The nanobody covered a surface of the polymerase beta nucleotidyltransferase domain-containing protein from Ignavibacteria where helices, strands and a short loop presented hydrophobic side chains among charged ones. Both the structures and the outcomes described here came from computation, not from experiment.

Target sequence: MLSKELKSEIKKRLLAKFDLEKIILFGSQARGTANWKSDVDLLLIGDVKYDRFRMMTDALRSLGRMKYAFDVIILTSDEFEEDKYIPGTIARYAFKEGKVIYEK

Starting nanobody: QVQLQESGGGLVQAGGSLRLSCAASGRSISRYDIGWYRQAPGKERELVATITTSGGTNYADSVRGRFTIARDNAKNTVYLQMNSLNPEDTAVYYCNALNIRGPGGDWGNYWGQGTQVTVSS

The two are predicted to dock like this:
């Protein structure tokens, strides 16, 4: 499972760079099936001020010296709310199985 | 899931041109926004050019006017045309396919293995 210290560090780094409404941990880390090689999957919910590739790149850089592989996807609040009940979307997957590690 | 393979890199003299290809398999490339990144030795990976599923493009300031990204959904490929190359363009170039919504379970971002571009003076 993801430690309290790791969750706090993720929050510090991302909130220093982005004005986020929510951060959701999902995937194997959220399900409790992670091993030491597993990615840390994060869904960031907030305003998309410029293109998402640049935001994803900036997010990965802010997490770059941690000893984990991160995968980051960014949605607006409207996109998350539209999709969270739709099968096959990342929003539904994160909503159903994810753990909120930050909420404004 | 989509698999990406870059090609078209190589050695070129300053002032020359190369065209990189990002060929997709497993899924139609039309489902993804595509980004080209590059990483020079000792430097962080940087975003170079993007093309959305609707055809909108964006470029880093360092390549604007010299590089052109284009999508060919019929060939399941995205291209990066690189003109007026200079030694500072030397890097491994990677493509990334991004689907952020993912109806049908296809959300995520996917990376190719990269292709080396070397520009000699």
């Amino acid at each position: 499972m993801l430690s309290k210290e790791l969750k706090s560090e993720i929050k510090k780094r991302l909130l220093a760079k982005f004005d986020l409404e929510k951060i959701i941990l999902f995937g194997s880390q959220a399900r409790g099936t992670a091993n030491w090689k597993s990615d840390v999957d994060l869904l960031l919910i907030g305003d998309v001020k410029y293109d998402r590739f640049r935001m994803m790149t900036d997010a990965l850089r802010s997490l770059g010296r941690m000893k984990y592989a991160f995968d980051v996807i960014i949605l607006t609040s409207d996109e998350f709310e539209e999709d969270k009940y739709i099968p096959g979307t990342i929003a539904r997957y994160a909503f159903k199985e994810g753990k909120v590690i930050y909420e404004k | 899931q989509v698999q990406l393979q870059e090609s078209g890199g190589g050695l070129v003299q300053a002032g020359g041109s190369l065209r990189l290809s990002c060929a997709a398999s497993g899924r139609s490339i039309s489902r993804y926004d595509i980004g080209w990144y590059r990483q020079a030795p000792g430097k962080e990976r940087e975003l170079v050019a993007t093309i959305t599923t609707s055809g909108g493009t964006n470029y880093a300031d360092s390549v604007r006017g010299r590089f052109t990204i284009a999508r060919d959904n019929a060939k399941n490929t995205v291209y990066l045309q690189m003109n007026s190359l200079n030694p500072e363009d030397t890097a491994v170039y990677y493509c990334n396919a991004l689907n952020i919504r993912g109806p049908g379970g296809d959300w995520g971002n996917y990376w190719g293995q990269g292709t080396q571009v070397t520009v000699s003076s």

Residues are numbered sequentially along each chain, not by an antibody scheme. At the start, binder residues Asp33, Tyr37, Leu47, Thr50, Asn96 and Leu98 surrounded target Phe53. The binder's third hypervariable loop, CDR3, reached across target Ile73 and Leu75 to an acidic patch and the loop around Gly88. All mutations were made in the binder.

## Mutant 1: T50S and N109R

Thr50 rested against target Phe53, while Asn109 touched target Met56 and hydrogen-bonded to Asp71. Predicted binding was essentially unchanged, and the starting design was retained. Ser50 added a hydrogen bond to target Asp51, and Arg109 exchanged the Asp71 bond for contact with target Ile73, so gains and losses may have cancelled.

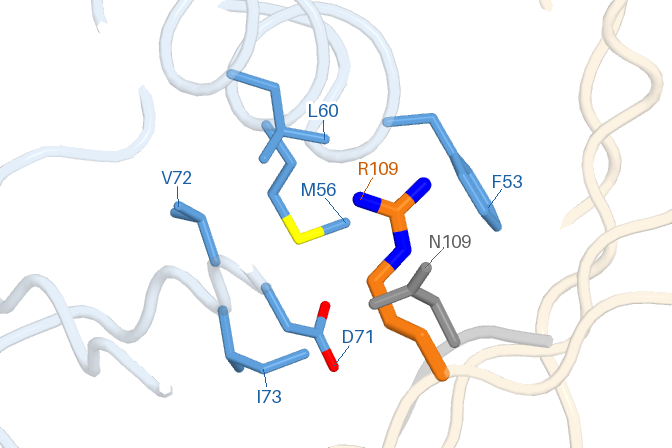
N109R near target Met56, Asp71 and Ile73, with the old side chain gray, the new one orange and target residues blue. Each close-up shows one of several predicted models, with close polar atoms joined by dashes; the text counts only contacts that most of the models share.

## Mutant 2: I34M and G104H

Ile34 had only grazed target Phe53, as Gly104 had target Pro87 and Gly88. The modelled interface deteriorated, and the pair was dropped. The mutant could not be placed reliably on the target, leaving the cause unclear.

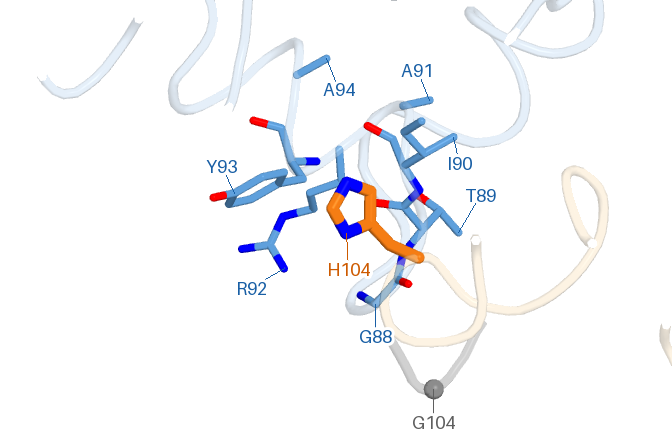
G104H laid onto the earlier design's pose, near target Gly88 to Ala94.

## Mutant 3: W107G

Trp107 lay against target Phe26, Thr89, Ile90 and Tyr93. Removing its side chain made little difference to predicted binding, and the tryptophan stayed. Gly107 took over the backbone hydrogen bond from binder Gly105 to target Gly88. The large ring apparently contributed less than its contacts suggested.

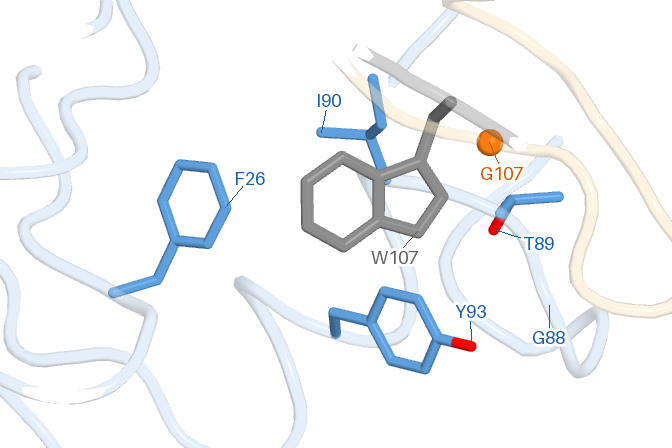
W107G beside target Phe26, Thr89, Ile90 and Tyr93.

## Mutant 4: N58S

Asn58, in CDR2, made marginal contact with target Asp51. The modelled interface held level, and the mutation was not adopted. Serine remained just as peripheral, which probably explained the tolerance.

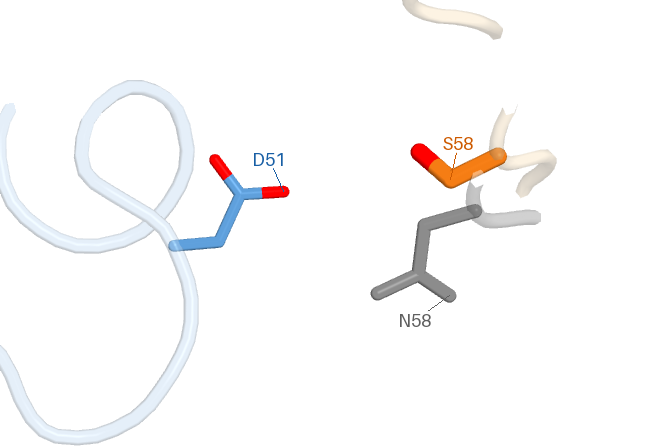
N58S beside target Asp51.

## Mutant 5: G35V and R101Q

Gly35 skimmed target Phe53. Arg101 formed salt bridges with target Glu82 and Asp83, touched Glu79 and made a backbone hydrogen bond with Ile90. The pair was predicted to weaken binding and was discarded. No dependable pose emerged; either the lost positive charge or crowding near target Phe53 could have been responsible.

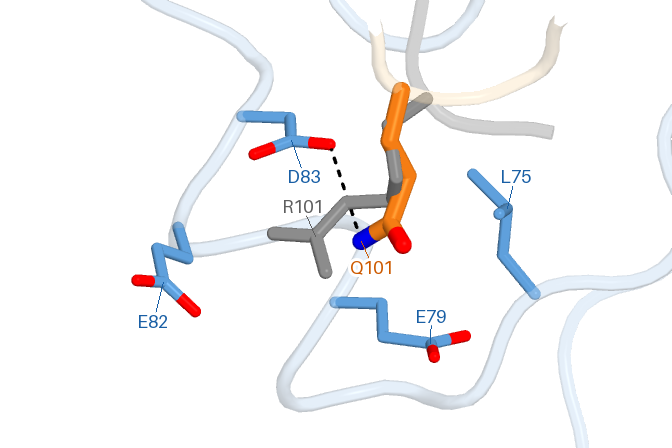
R101Q near target Glu79, Glu82 and Asp83.

## Mutant 6: N58S and G104A

Both original residues sat at the fringe, Asn58 by target Asp51 and Gly104 by target Pro87 and Gly88. The prediction hardly moved, so the starting design stood. Ala104 replaced binder Gly105 as the backbone partner of target Gly88, seemingly an even exchange.

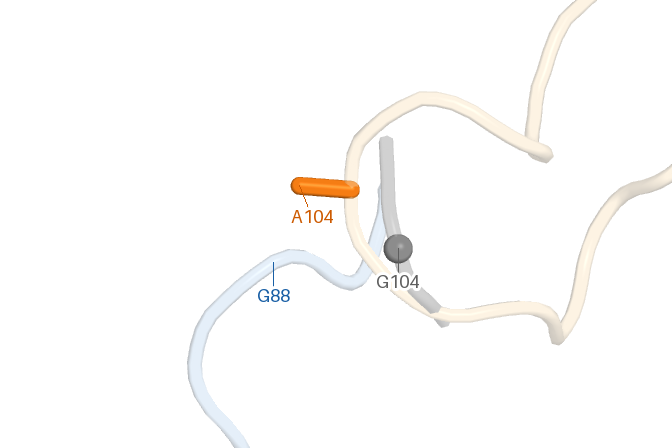
G104A beside target Gly88.

## Mutant 7: P103H and W107L

Pro103 touched target Thr89, part of the patch that Trp107 covered. This mutant was predicted to bind worse and was set aside. Its placement was uncertain. Since glycine had been tolerated at 107, loss of the tryptophan ring alone seemed an unlikely explanation.

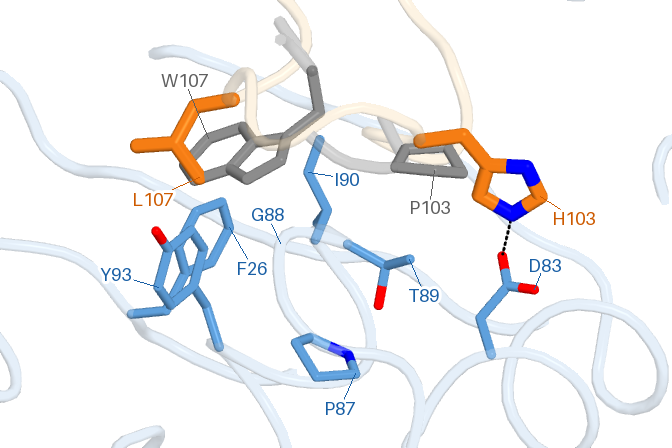
P103H and W107L near target Phe26, Thr89 and Tyr93.

## Mutant 8: D33N and I100P

Asp33 bordered target Phe53, and Ile100 lay on target Arg52, Ile73 and Leu75. The modelled interface deteriorated sharply, and neither mutation was kept. There was no trustworthy pose. Proline restricts the backbone and may have distorted CDR3, although its effect could not be separated from that of D33N.

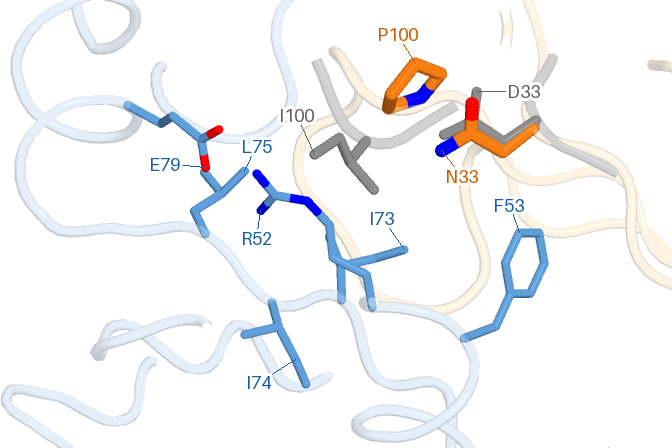
D33N and I100P laid onto the earlier design's pose, near target Arg52, Phe53 and Leu75.

## Mutant 9: N58S and I100Y

Asn58 lay at the edge of target Asp51, while Ile100 spanned target Arg52, Ile73 and Leu75. The pair was predicted to strengthen binding, and this became the best design so far. Tyr100 contacted target Arg52 and Leu75 but not Ile73. Because N58S alone had been neutral, tyrosine probably supplied the gain, perhaps by fitting its flat ring against those side chains.

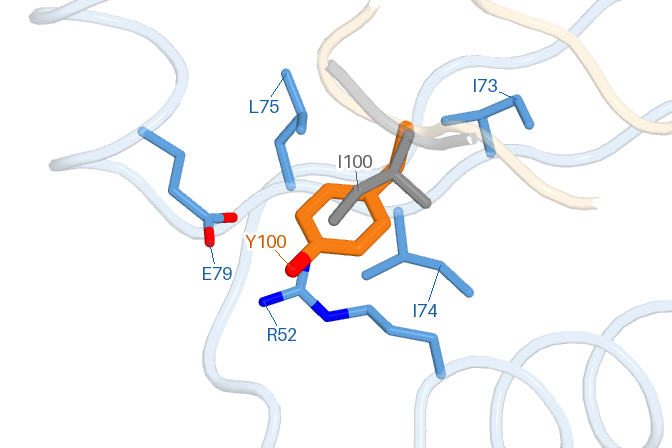
I100Y beside target Arg52, Ile73 and Leu75.

## Mutant 10: Y100W

Tryptophan replaced the new tyrosine against target Arg52 and Leu75. Predicted binding weakened, so Tyr100 stayed. Trp100 touched target Ile73 instead of Leu75, binder Arg101 lost a salt bridge to target Glu79, and binder Asn109 lost a hydrogen bond to target Val72. The bulkier ring may have displaced the loop.

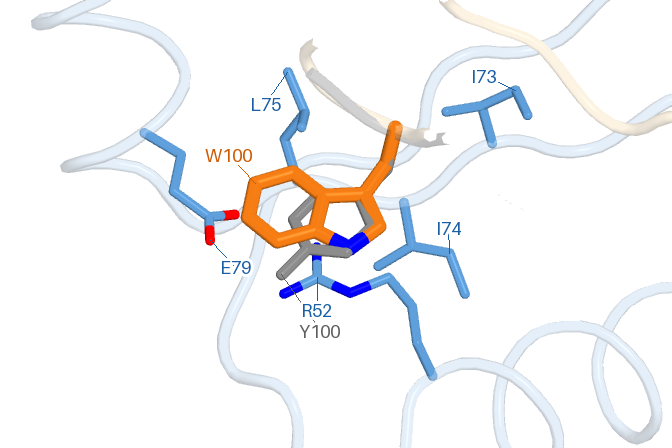
Y100W near target Arg52, Ile73, Leu75 and Glu79.

## Mutant 11: L98D and G104D

Leu98 pressed against target Phe53, and Gly104 brushed target Pro87 and Gly88. With two aspartates, the nanobody was predicted to bind far worse, and both were rejected. No pose was reliable, but burying a charge beside an aromatic ring was one plausible cost.

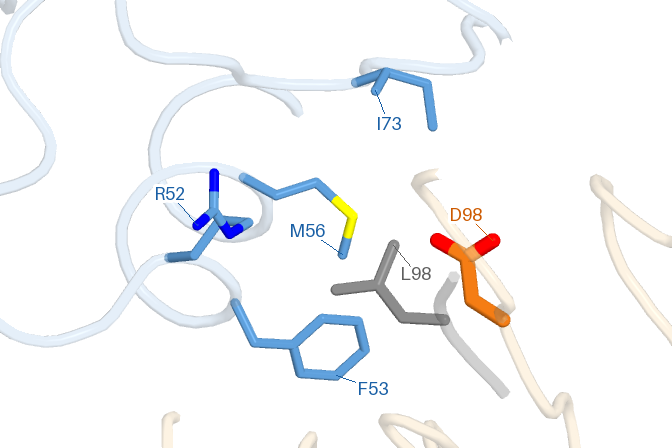
L98D near target Arg52, Phe53 and Met56.

## Mutant 12: T50Q

Thr50 formed part of the wall around target Phe53. This single mutation caused a large deterioration in the modelled interface and was abandoned. The pose was unresolved, but the earlier tolerance of serine suggested that glutamine was too long for the space.

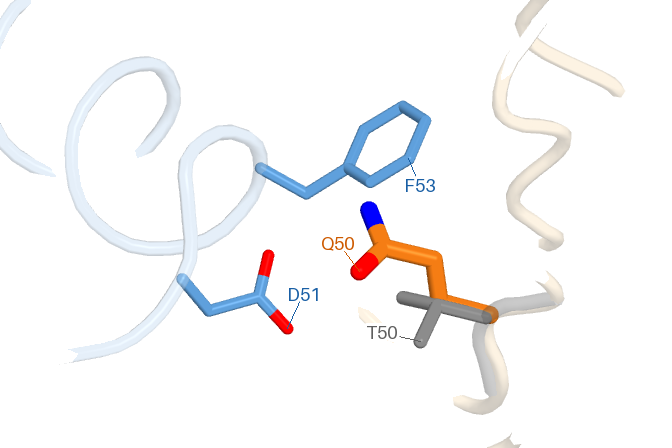
T50Q laid onto the earlier design's pose, beside target Asp51 and Phe53.

## Mutant 13: L98A

Leu98, against target Phe53, was now changed alone. Predicted binding fell steeply, and leucine was retained. Ala98 still reached target Phe53, but binder Tyr100 lost contact with target Leu75. Leucine's bulk probably both filled the pocket and supported the neighbouring stretch of CDR3.

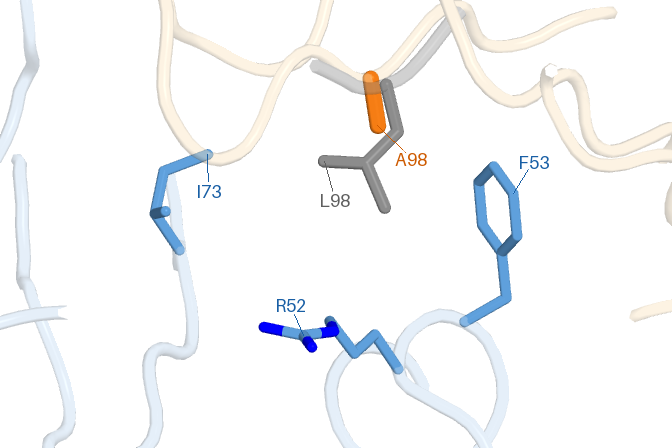
L98A near target Arg52, Phe53 and Ile73.

## Mutant 14: D33Q and Y100V

Asp33 adjoined target Phe53, and Tyr100 covered target Arg52 and Leu75. The combination was predicted to weaken binding greatly and went no further. Without a credible pose, valine's shorter reach could not be distinguished from the change at 33 as the cause.

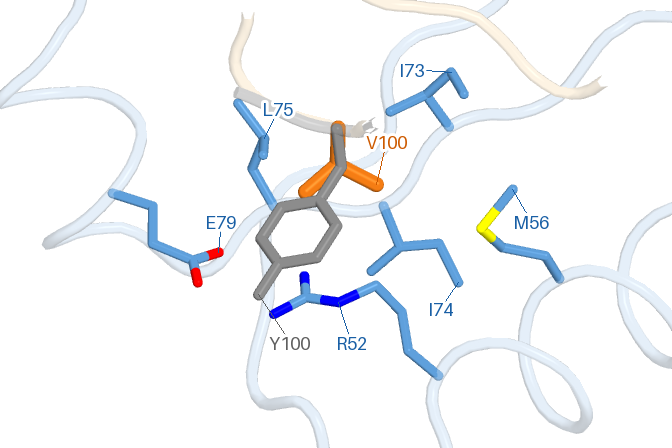
Y100V near target Arg52, Ile73 and Leu75.

## Mutant 15: Y100F and N109K

Tyr100 met target Arg52 and Leu75; Asn109 touched target Met56 and hydrogen-bonded to Asp71 and the Val72 backbone. The modelled interface became much worse, and the pair was discarded. Lys109 formed a salt bridge with target Asp71 but lost the Val72 bond, while Phe100 no longer reached target Leu75. Either loss might have outweighed the new charge pair.

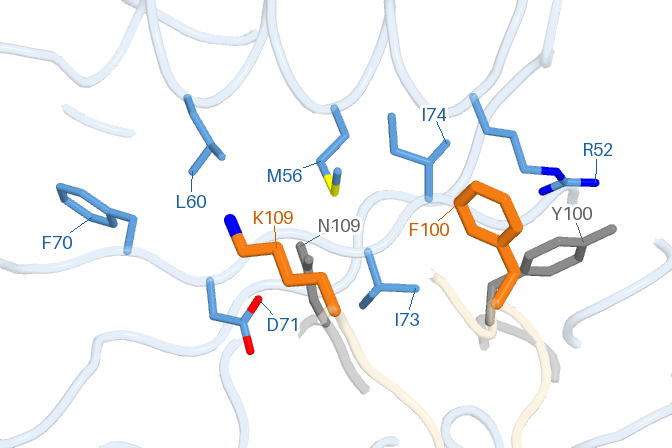
Y100F and N109K near target Arg52, Met56 and Asp71.

## Mutant 16: G35W and G104Q

Both glycines made only glancing contacts, Gly35 with target Phe53 and Gly104 with target Pro87 and Gly88. Much weaker binding was predicted, so both glycines remained. The mutant had no convincing placement, although tryptophan could plausibly have obstructed the space for target Phe53.

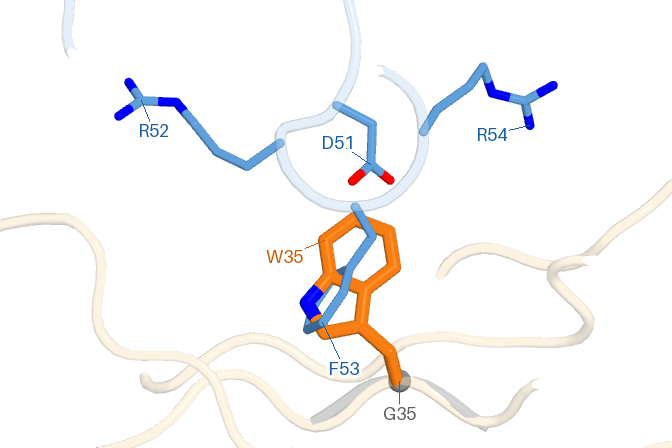
G35W laid onto the earlier design's pose, near target Asp51 to Arg54.

## Mutant 17: P103G and G105W

In the best design so far, Pro103 lightly touched target Pro87 to Thr89, and Gly105 shared a backbone hydrogen bond with target Gly88. The modelled interface improved, and both mutations were carried forward. Trp105 kept that bond and settled against target Gly88 and Tyr93, although binder Arg101 lost its backbone bond to target Ile90. Gly103 stayed peripheral. Added aromatic contact, greater loop freedom or both may have helped.

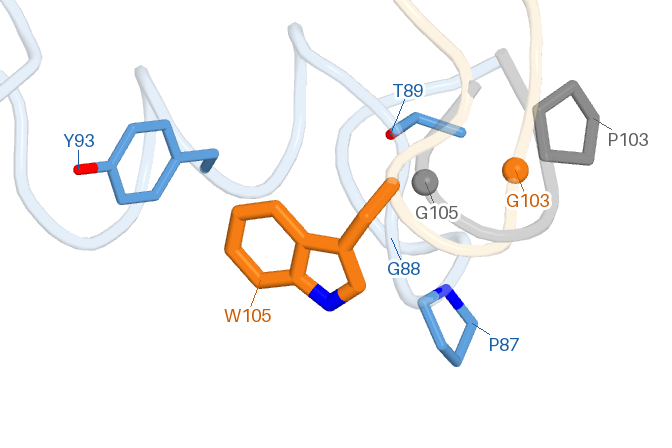
P103G and G105W near target Pro87, Gly88, Thr89 and Tyr93.

## Mutant 18: Y100E

Tyr100 still rested on target Arg52 and Leu75. Glutamate was predicted to weaken binding and was not kept. It formed a salt bridge with target Arg52 and touched Ile73 but left Leu75, suggesting that charge pairing could not replace the tyrosine's fit.

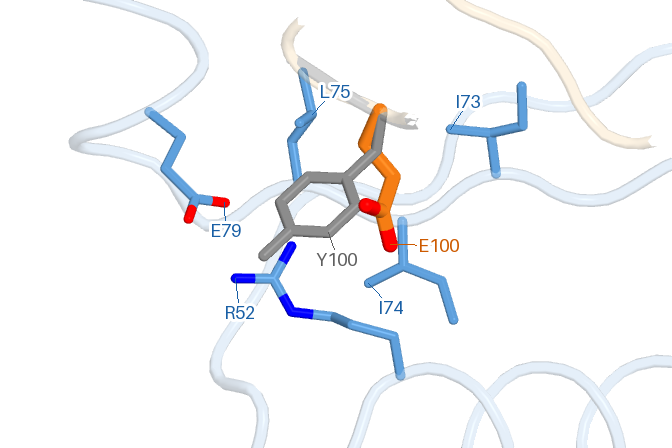
Y100E beside target Arg52, Ile73 and Leu75.

## Mutant 19: N99L

Asn99, in CDR3, had no consistent contact with the target. The mutant was predicted to bind better and became the best design so far. Leu99 had no steady target partner either. Elsewhere, binder Asn109 regained a hydrogen bond to target Asp71, while binder Arg101 lost a salt bridge to target Glu79 and close packing with Asp83. These shifts did not clearly explain the gain, which may have reflected loop shape.

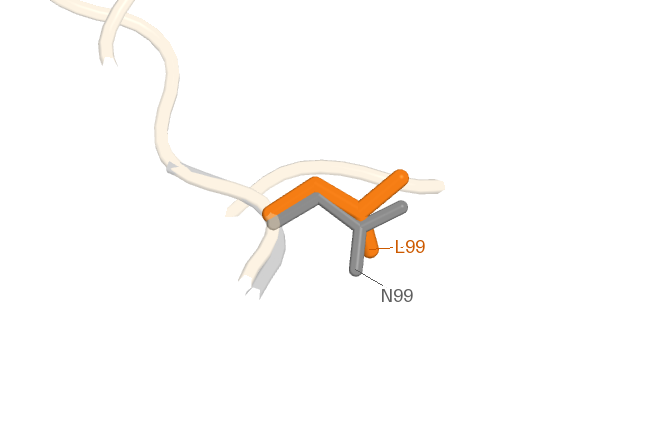
N99L, with no target residue close enough to be drawn.

## The resulting design

The best design overall carried N58S, N99L, I100Y, P103G and G105W. It was predicted to bind far better than the starting nanobody, with moderate confidence in the modelled interface.

Final nanobody: QVQLQESGGGLVQAGGSLRLSCAASGRSISRYDIGWYRQAPGKERELVATITTSGGTSYADSVRGRFTIARDNAKNTVYLQMNSLNPEDTAVYYCNALLYRGGGWDWGNYWGQGTQVTVSS

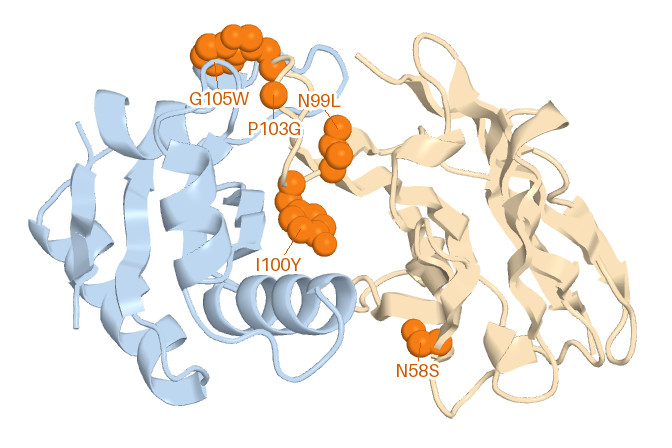
The final complex, with the target pale blue, the binder pale orange and side chains that differ from the start as orange spheres.

## What the predictions favored

The predictions favored a closely fitted pocket around target Phe53, with a bulky hydrophobic leucine at binder position 98 and a small threonine or serine at 50. Binder Asp33 and Gly35 appeared safest left alone, although they were changed only in pairs. Framework contacts from Tyr37, Glu44 and Leu47 to the same target helix persisted but were untested.

In CDR3, the preferred design placed Tyr100 across target Arg52 and Leu75, positively charged Arg101 at target Glu82 and Asp83, and hydrogen-bonding Asn109 at target Asp71 and Val72. It also had Leu99 within the loop and, together with Gly103, aromatic Trp105 against target Tyr93. Binder positions 58 and 107 each tolerated a smaller residue.

The predictions argued against lengthening the side chain at binder position 50, shrinking the one at 98, or replacing Tyr100 with tryptophan or glutamate. New salt bridges did not rescue mutants that had lost contact with target Leu75.